Substitutions in a minibinder against a putative acetyltransferase from Devosia

Target sequence: MKKIDQASPLHLRPVALGDEAAIRAAARELAAEGFTFAFGLDTASAFAGYVAHLDARRLGQGLAPGEVPETFLLAEVDGEIVGRLSLRHALNDQLRTNGGHIGFGILRSHRRRGHASEILRQALILARDLDIERVLLTCNESNTGSRRVIESQGGVFGGHSPTDPAKRLYWIALA

Starting binder, 76 residues: NKMTPEEKKEAEEILAELEKLKKMSKAAGDDKKKRAEVVKRLEKLARRAKKISGSEPGQEVFHAVQRVQQGQDSNN

The site on the acetyltransferase included a helix end and loop running from Ala31 to Thr43, along with strand residues such as Arg84, Arg88, Phe104 and Thr138. The binder met it mainly with its second and third helices and its C-terminal tail. All structures and outcomes were computed by structure prediction, and none was measured. Each candidate made one substitution in the baseline, the best design up to that point.

Candidate 1. Binder Ala36, in the second helix, was changed to Asn. The alanine had rested against target Ala32. Carrying this substitution, the design was predicted to be a much weaker binder than the baseline. Asn36 formed a hydrogen bond to the backbone of target Ala32, but a spot this close to the target's main chain probably suited a small methyl group better than a larger, polar amide.

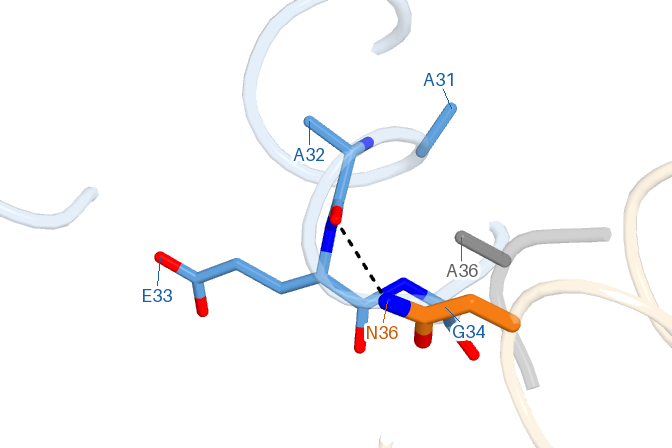
Ala36 to Asn beside target Ala31, Ala32, Glu33 and Gly34, with the old side chain gray, the new one orange and the target's residues blue. Only one of the repeated predictions is pictured each time, with dashes for its possible hydrogen bonds; a bond that most other predictions lack is treated as absent in the text.

Candidate 2. Binder Asn75 to Met altered the tail, where the asparagine had touched target Phe104 and hydrogen-bonded to the backbones of Phe104 and Thr138. The predicted verdict was neutral for binding, and Asn stayed. Met75 lay against target Glu33, Phe35 and Arg111 and made main-chain hydrogen bonds with Phe104 and Ile106, while binder Asp30 lost its hold on target Ser142. The tail apparently exchanged one set of contacts for another of similar worth.

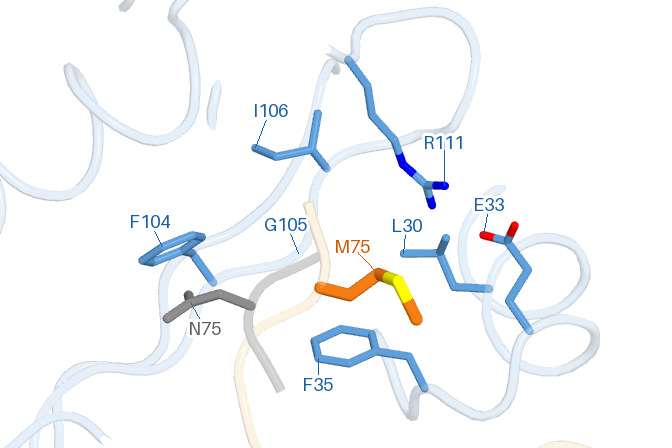
Asn75 to Met near target Glu33, Phe35, Phe104, Ile106 and Arg111, with the old binder laid onto the new pose.

Candidate 3. Binder Arg47, in the second helix, became Asp. The arginine had only grazed target Asp42 and Thr43. The predicted call was a large reduction in binding. Asp47 was just as marginal a contact, and binder Gln70 moved from target Phe39 to Leu95. Placing a negative charge instead of a positive one near target Asp42 may have been the cost, since charges act without close packing.

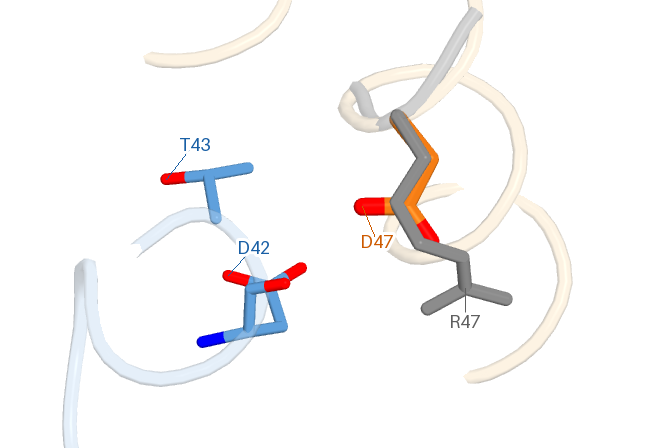
Arg47 to Asp, with target Asp42 and Thr43.

Candidate 4. Binder Lys32 to Pro replaced a residue early in the second helix that had lightly brushed target Ala32, Glu33 and Gly34. The computed effect was unfavorable for binding. Pro32 still skimmed Ala32 and Glu33, so the contacts explained little. Losing a positive charge near target Glu33, or constraining the helix backbone, could have been responsible.

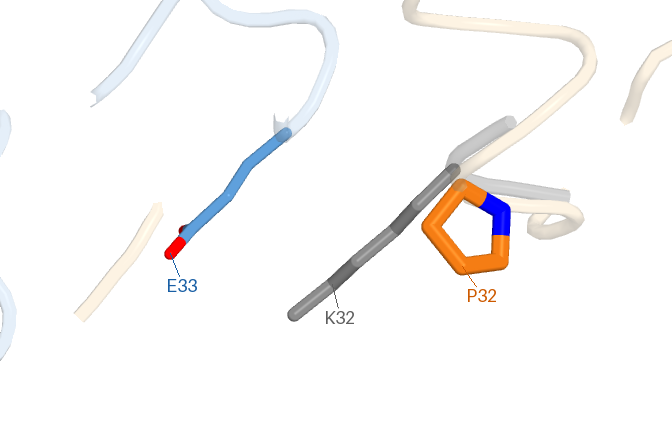
Lys32 to Pro, with target Glu33.

Candidate 5. Binder Asp73, near the end of the third helix, became Ser. The aspartate had formed salt bridges with target Arg84 and Arg88. With Ser73, the design was predicted to bind more strongly, and it became the new baseline. The serine settled against target Thr36, and neighboring binder Gln72 gained a main-chain hydrogen bond with that same residue. A small, uncharged side chain probably let the helix end sit closer to this loop, which seemed to outweigh the salt bridges.

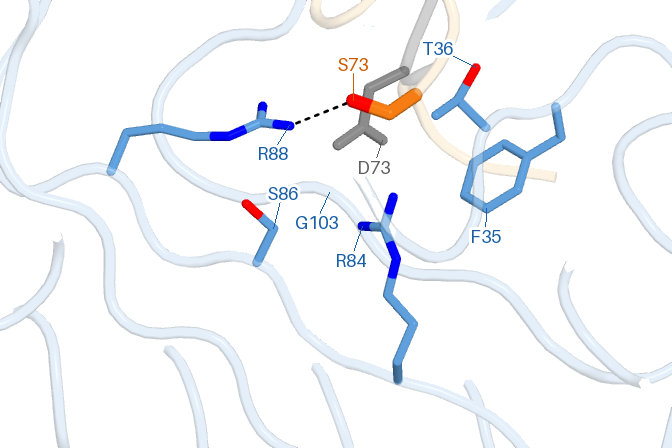
Asp73 to Ser among target Phe35, Thr36, Arg84 and Arg88.

Candidate 6. Binder Glu43 to Asp shortened a second-helix side chain that had leaned on target Asp42. The predicted verdict was destabilizing for binding. Asp43 kept that contact but brought its negative charge close to the target's. Binder Arg47 gained a salt bridge to Asp42, while binder Gln69 lost its hydrogen bond there. The longer glutamate had probably been able to touch Asp42 while holding its carboxylate farther away.

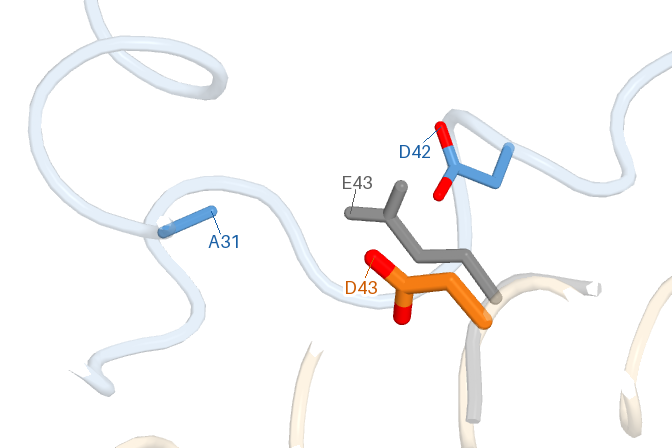
Glu43 to Asp, with target Ala31 and Asp42.

Candidate 7. Binder Val39, which had packed from the second helix against target Ala31 and Gly34, became Asn. The prediction was that this sharply reduced binding. Asn39 hydrogen-bonded to the Gly34 backbone but gave up the packing, and the bonds from binder Gln69 to target Asp42 and binder Gln72 to target Thr36 disappeared. The valine's nonpolar surface likely seated the helix in a way a polar group could not.

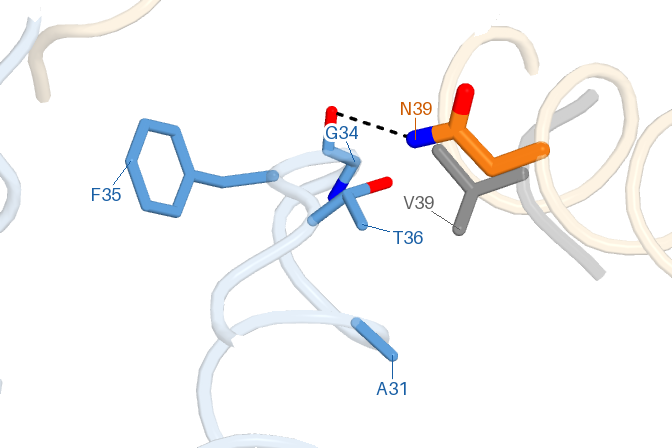
Val39 to Asn, with target Ala31, Gly34, Phe35 and Thr36.

Candidate 8. Binder Gln69 to Ile changed a third-helix residue that had lain on target Phe39 and hydrogen-bonded to Asp42. The modelled effect on binding was unfavorable. Ile69 touched target Thr36 and Phe39 but could not make the hydrogen bond, and binder Glu43 now sat with its charge near Asp42. A branched hydrocarbon was probably a poorer fit here than the slender, flexible glutamine with its polar tip.

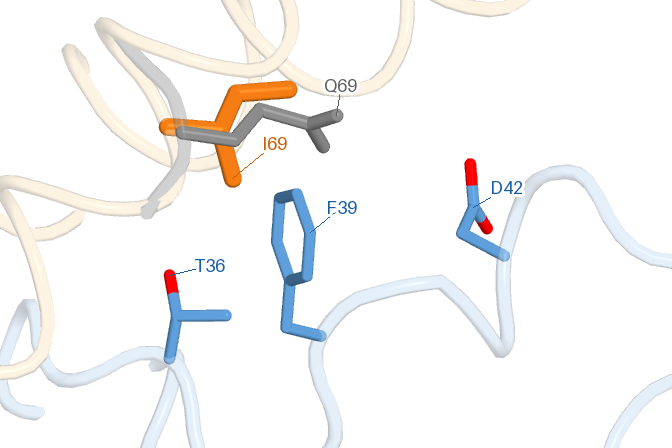
Gln69 to Ile, with target Thr36, Phe39 and Asp42.

Candidate 9. Binder Asn75 was changed to Asp, again removing the amide that had bonded to the backbones of target Phe104 and Thr138. Carrying Asp75, the design was expected to bind about as well as the baseline, which was retained. The aspartate touched target Cys139 and formed a salt bridge with Lys167. As with methionine, this tail position seemed able to find alternative partners with no net gain.

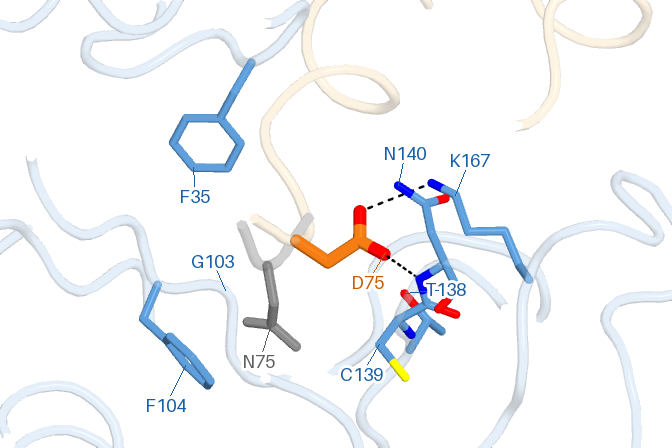
Asn75 to Asp, with target Phe104, Thr138, Cys139 and Lys167.

Candidate 10. Binder Asp30 to Lys reversed a charge in the loop before the second helix. The aspartate had touched and hydrogen-bonded to target Asn140 and Ser142. The computed verdict was neutral for binding, so Asp30 remained. Lys30 merely rested on Ser142. Binder Gln70 gained a hydrogen bond to target Glu67, and binder Asn75 let go of Phe104. The loop's hydrogen bonds either contributed little or were compensated elsewhere.

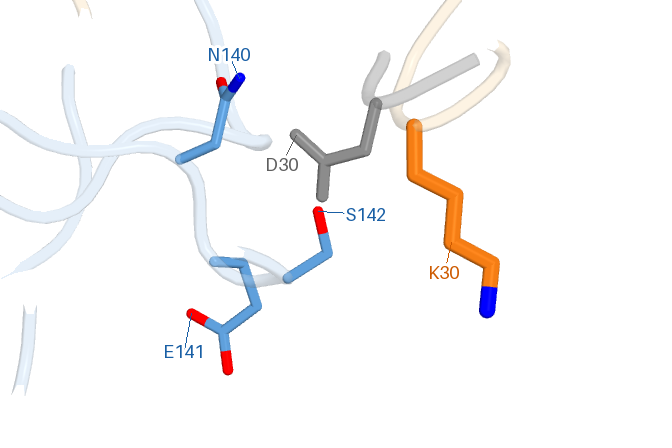
Asp30 to Lys, with target Asn140, Glu141 and Ser142.

Candidate 11. Binder Gln69, the partner of target Phe39 and Asp42, became Tyr. The predicted call was a steep drop in binding. Tyr69 touched target Thr36 and Phe39 and still hydrogen-bonded to Asp42, so the contacts alone did not account for the result. Keeping that bond was evidently not enough, and the rigid ring may have been too bulky for the space.

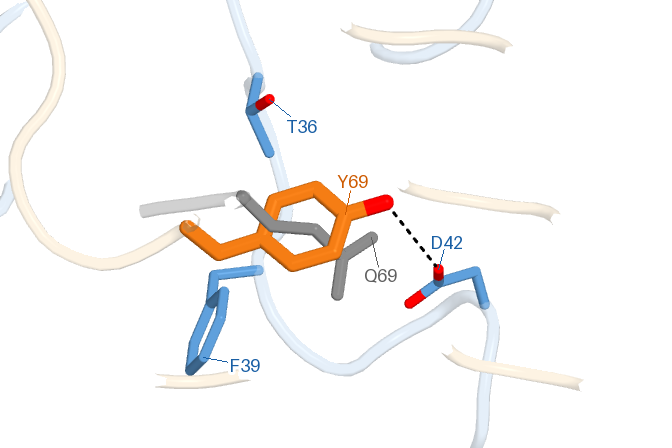
Gln69 to Tyr, with target Thr36, Phe39 and Asp42.

Candidate 12. Binder Ala36 to Asp put a carboxylate where the methyl group had met target Ala32. The computed effect was strongly unfavorable for binding. Asp36 found no stable partner, the binder shifted on the target, and binder Val39 came away from target Ala31. Together with the asparagine result, this suggested that the position had little tolerance for a larger polar group, charged or not.

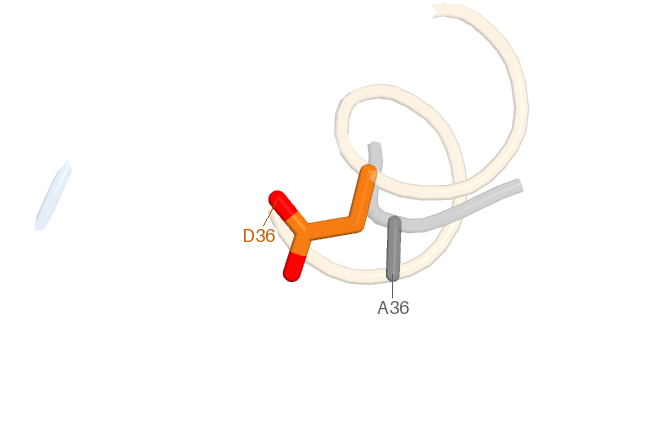
Ala36 to Asp, with the old binder laid onto the new pose and no target residue close enough to be drawn.

Candidate 13. Binder Val39 became Ser, replacing the side chain that had sat against target Ala31 and Gly34. With this substitution, the design was predicted to be a far weaker binder than the baseline. Ser39 hardly reached Ala31, Gly34 or Thr36, and binder Glu43 ended up with its charge near target Asp42. Both polar replacements had now lost the valine's packing, pointing to a need for nonpolar bulk here.

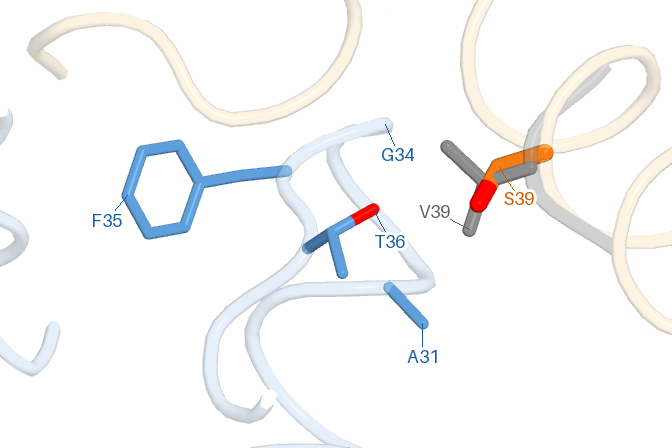
Val39 to Ser, with target Ala31, Gly34, Phe35 and Thr36.

Candidate 14. Binder Ser74 to Pro changed the last residue of the third helix, which had made only glancing contact with target Phe35, Phe104, Thr138 and Lys167. The predicted verdict was strongly destabilizing for binding. Pro74 pressed against Phe104, but the main-chain hydrogen bond between binder Gln72 and target Thr36 was lost. Proline lacks a backbone NH and restricts the chain, so it probably distorted the helix end.

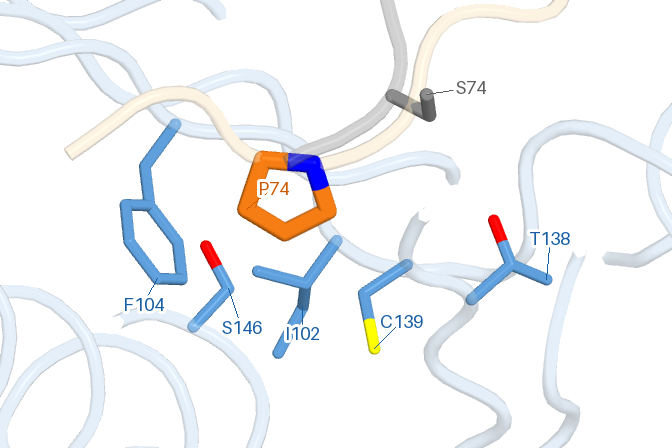
Ser74 to Pro near target Phe104, Thr138 and Cys139, with the old binder laid onto the new pose.

Candidate 15. Binder Ser74, with its faint contacts around target Phe35 and Phe104, was changed to Tyr. The predicted call was enhanced binding, and this candidate became the baseline, with Ser73 carried along. Tyr74 packed against target Arg88, Gln94, Leu95, Asn98 and Gly99. Binder Gln70 gained a hydrogen bond to target Glu67, while binder Asn75 released Phe104. The ring likely filled a patch beyond serine's reach, whose mix of polar and nonpolar groups suited an aromatic with a hydroxyl.

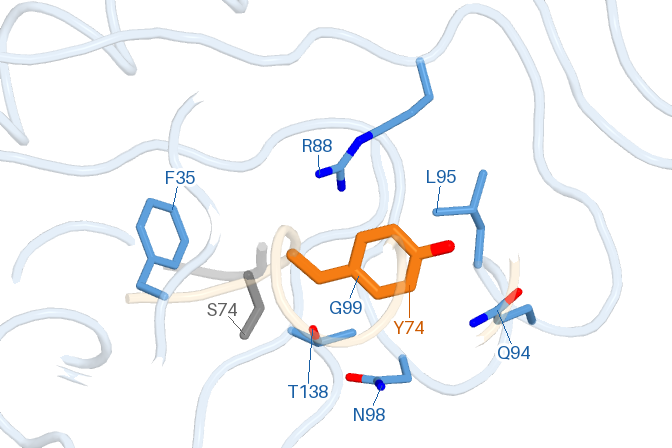
Ser74 to Tyr among target Arg88, Gln94, Leu95, Asn98 and Gly99.

Candidate 16. Binder Gln69 to Trp replaced the side chain spanning target Phe39 and Asp42. The modelled effect was highly unfavorable for binding. Trp69 lay against target Phe39, Asp42 and Thr43 without the hydrogen bond. Binder Lys50 lost contact with target Thr43, and binder Gln70 lost its bond to Glu67. Both aromatics had fared worse than isoleucine, consistent with crowding at this position.

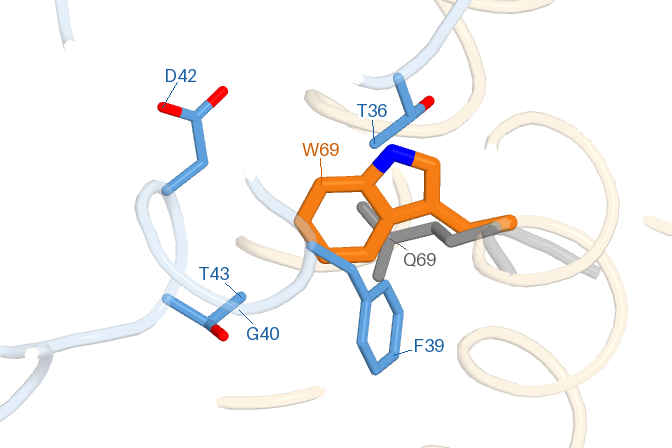
Gln69 to Trp, with target Thr36, Phe39, Asp42 and Thr43.

The best design was candidate 15, which combined Asp73 to Ser with Ser74 to Tyr. Its predicted binding was far better than the starting binder's, and its interface was modelled with confidence.

Final binder: NKMTPEEKKEAEEILAELEKLKKMSKAAGDDKKKRAEVVKRLEKLARRAKKISGSEPGQEVFHAVQRVQQGQSYNN

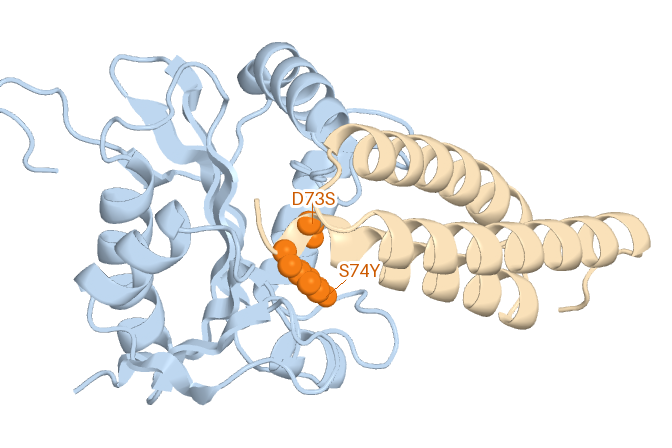
The whole final complex, with the target pale blue, the binder pale orange and the substituted side chains, Ser73 and Tyr74, as orange spheres.

Overall, the predictions favored a close, nonpolar fit against target Ala31, Ala32 and Gly34, supplied by a small Ala at binder position 36 and Val at 39. They favored the slim, polar Gln at binder position 69 against target Phe39 and Asp42. At the end of the third helix, they preferred a small, neutral residue at 73 beside target Thr36, and a large aromatic at 74 reaching the patch around target Arg88, Leu95 and Asn98. Binder positions 30 and 75 tolerated the replacements tried.

The changes to avoid, according to the predictions, were polar side chains at binder positions 36 and 39, branched or aromatic ones at 69, proline at 32 or 74, and Asp at 43 or 47 near target Asp42. A new hydrogen bond or salt bridge did not by itself signal better predicted binding, and the fit of the side chain appeared to matter more.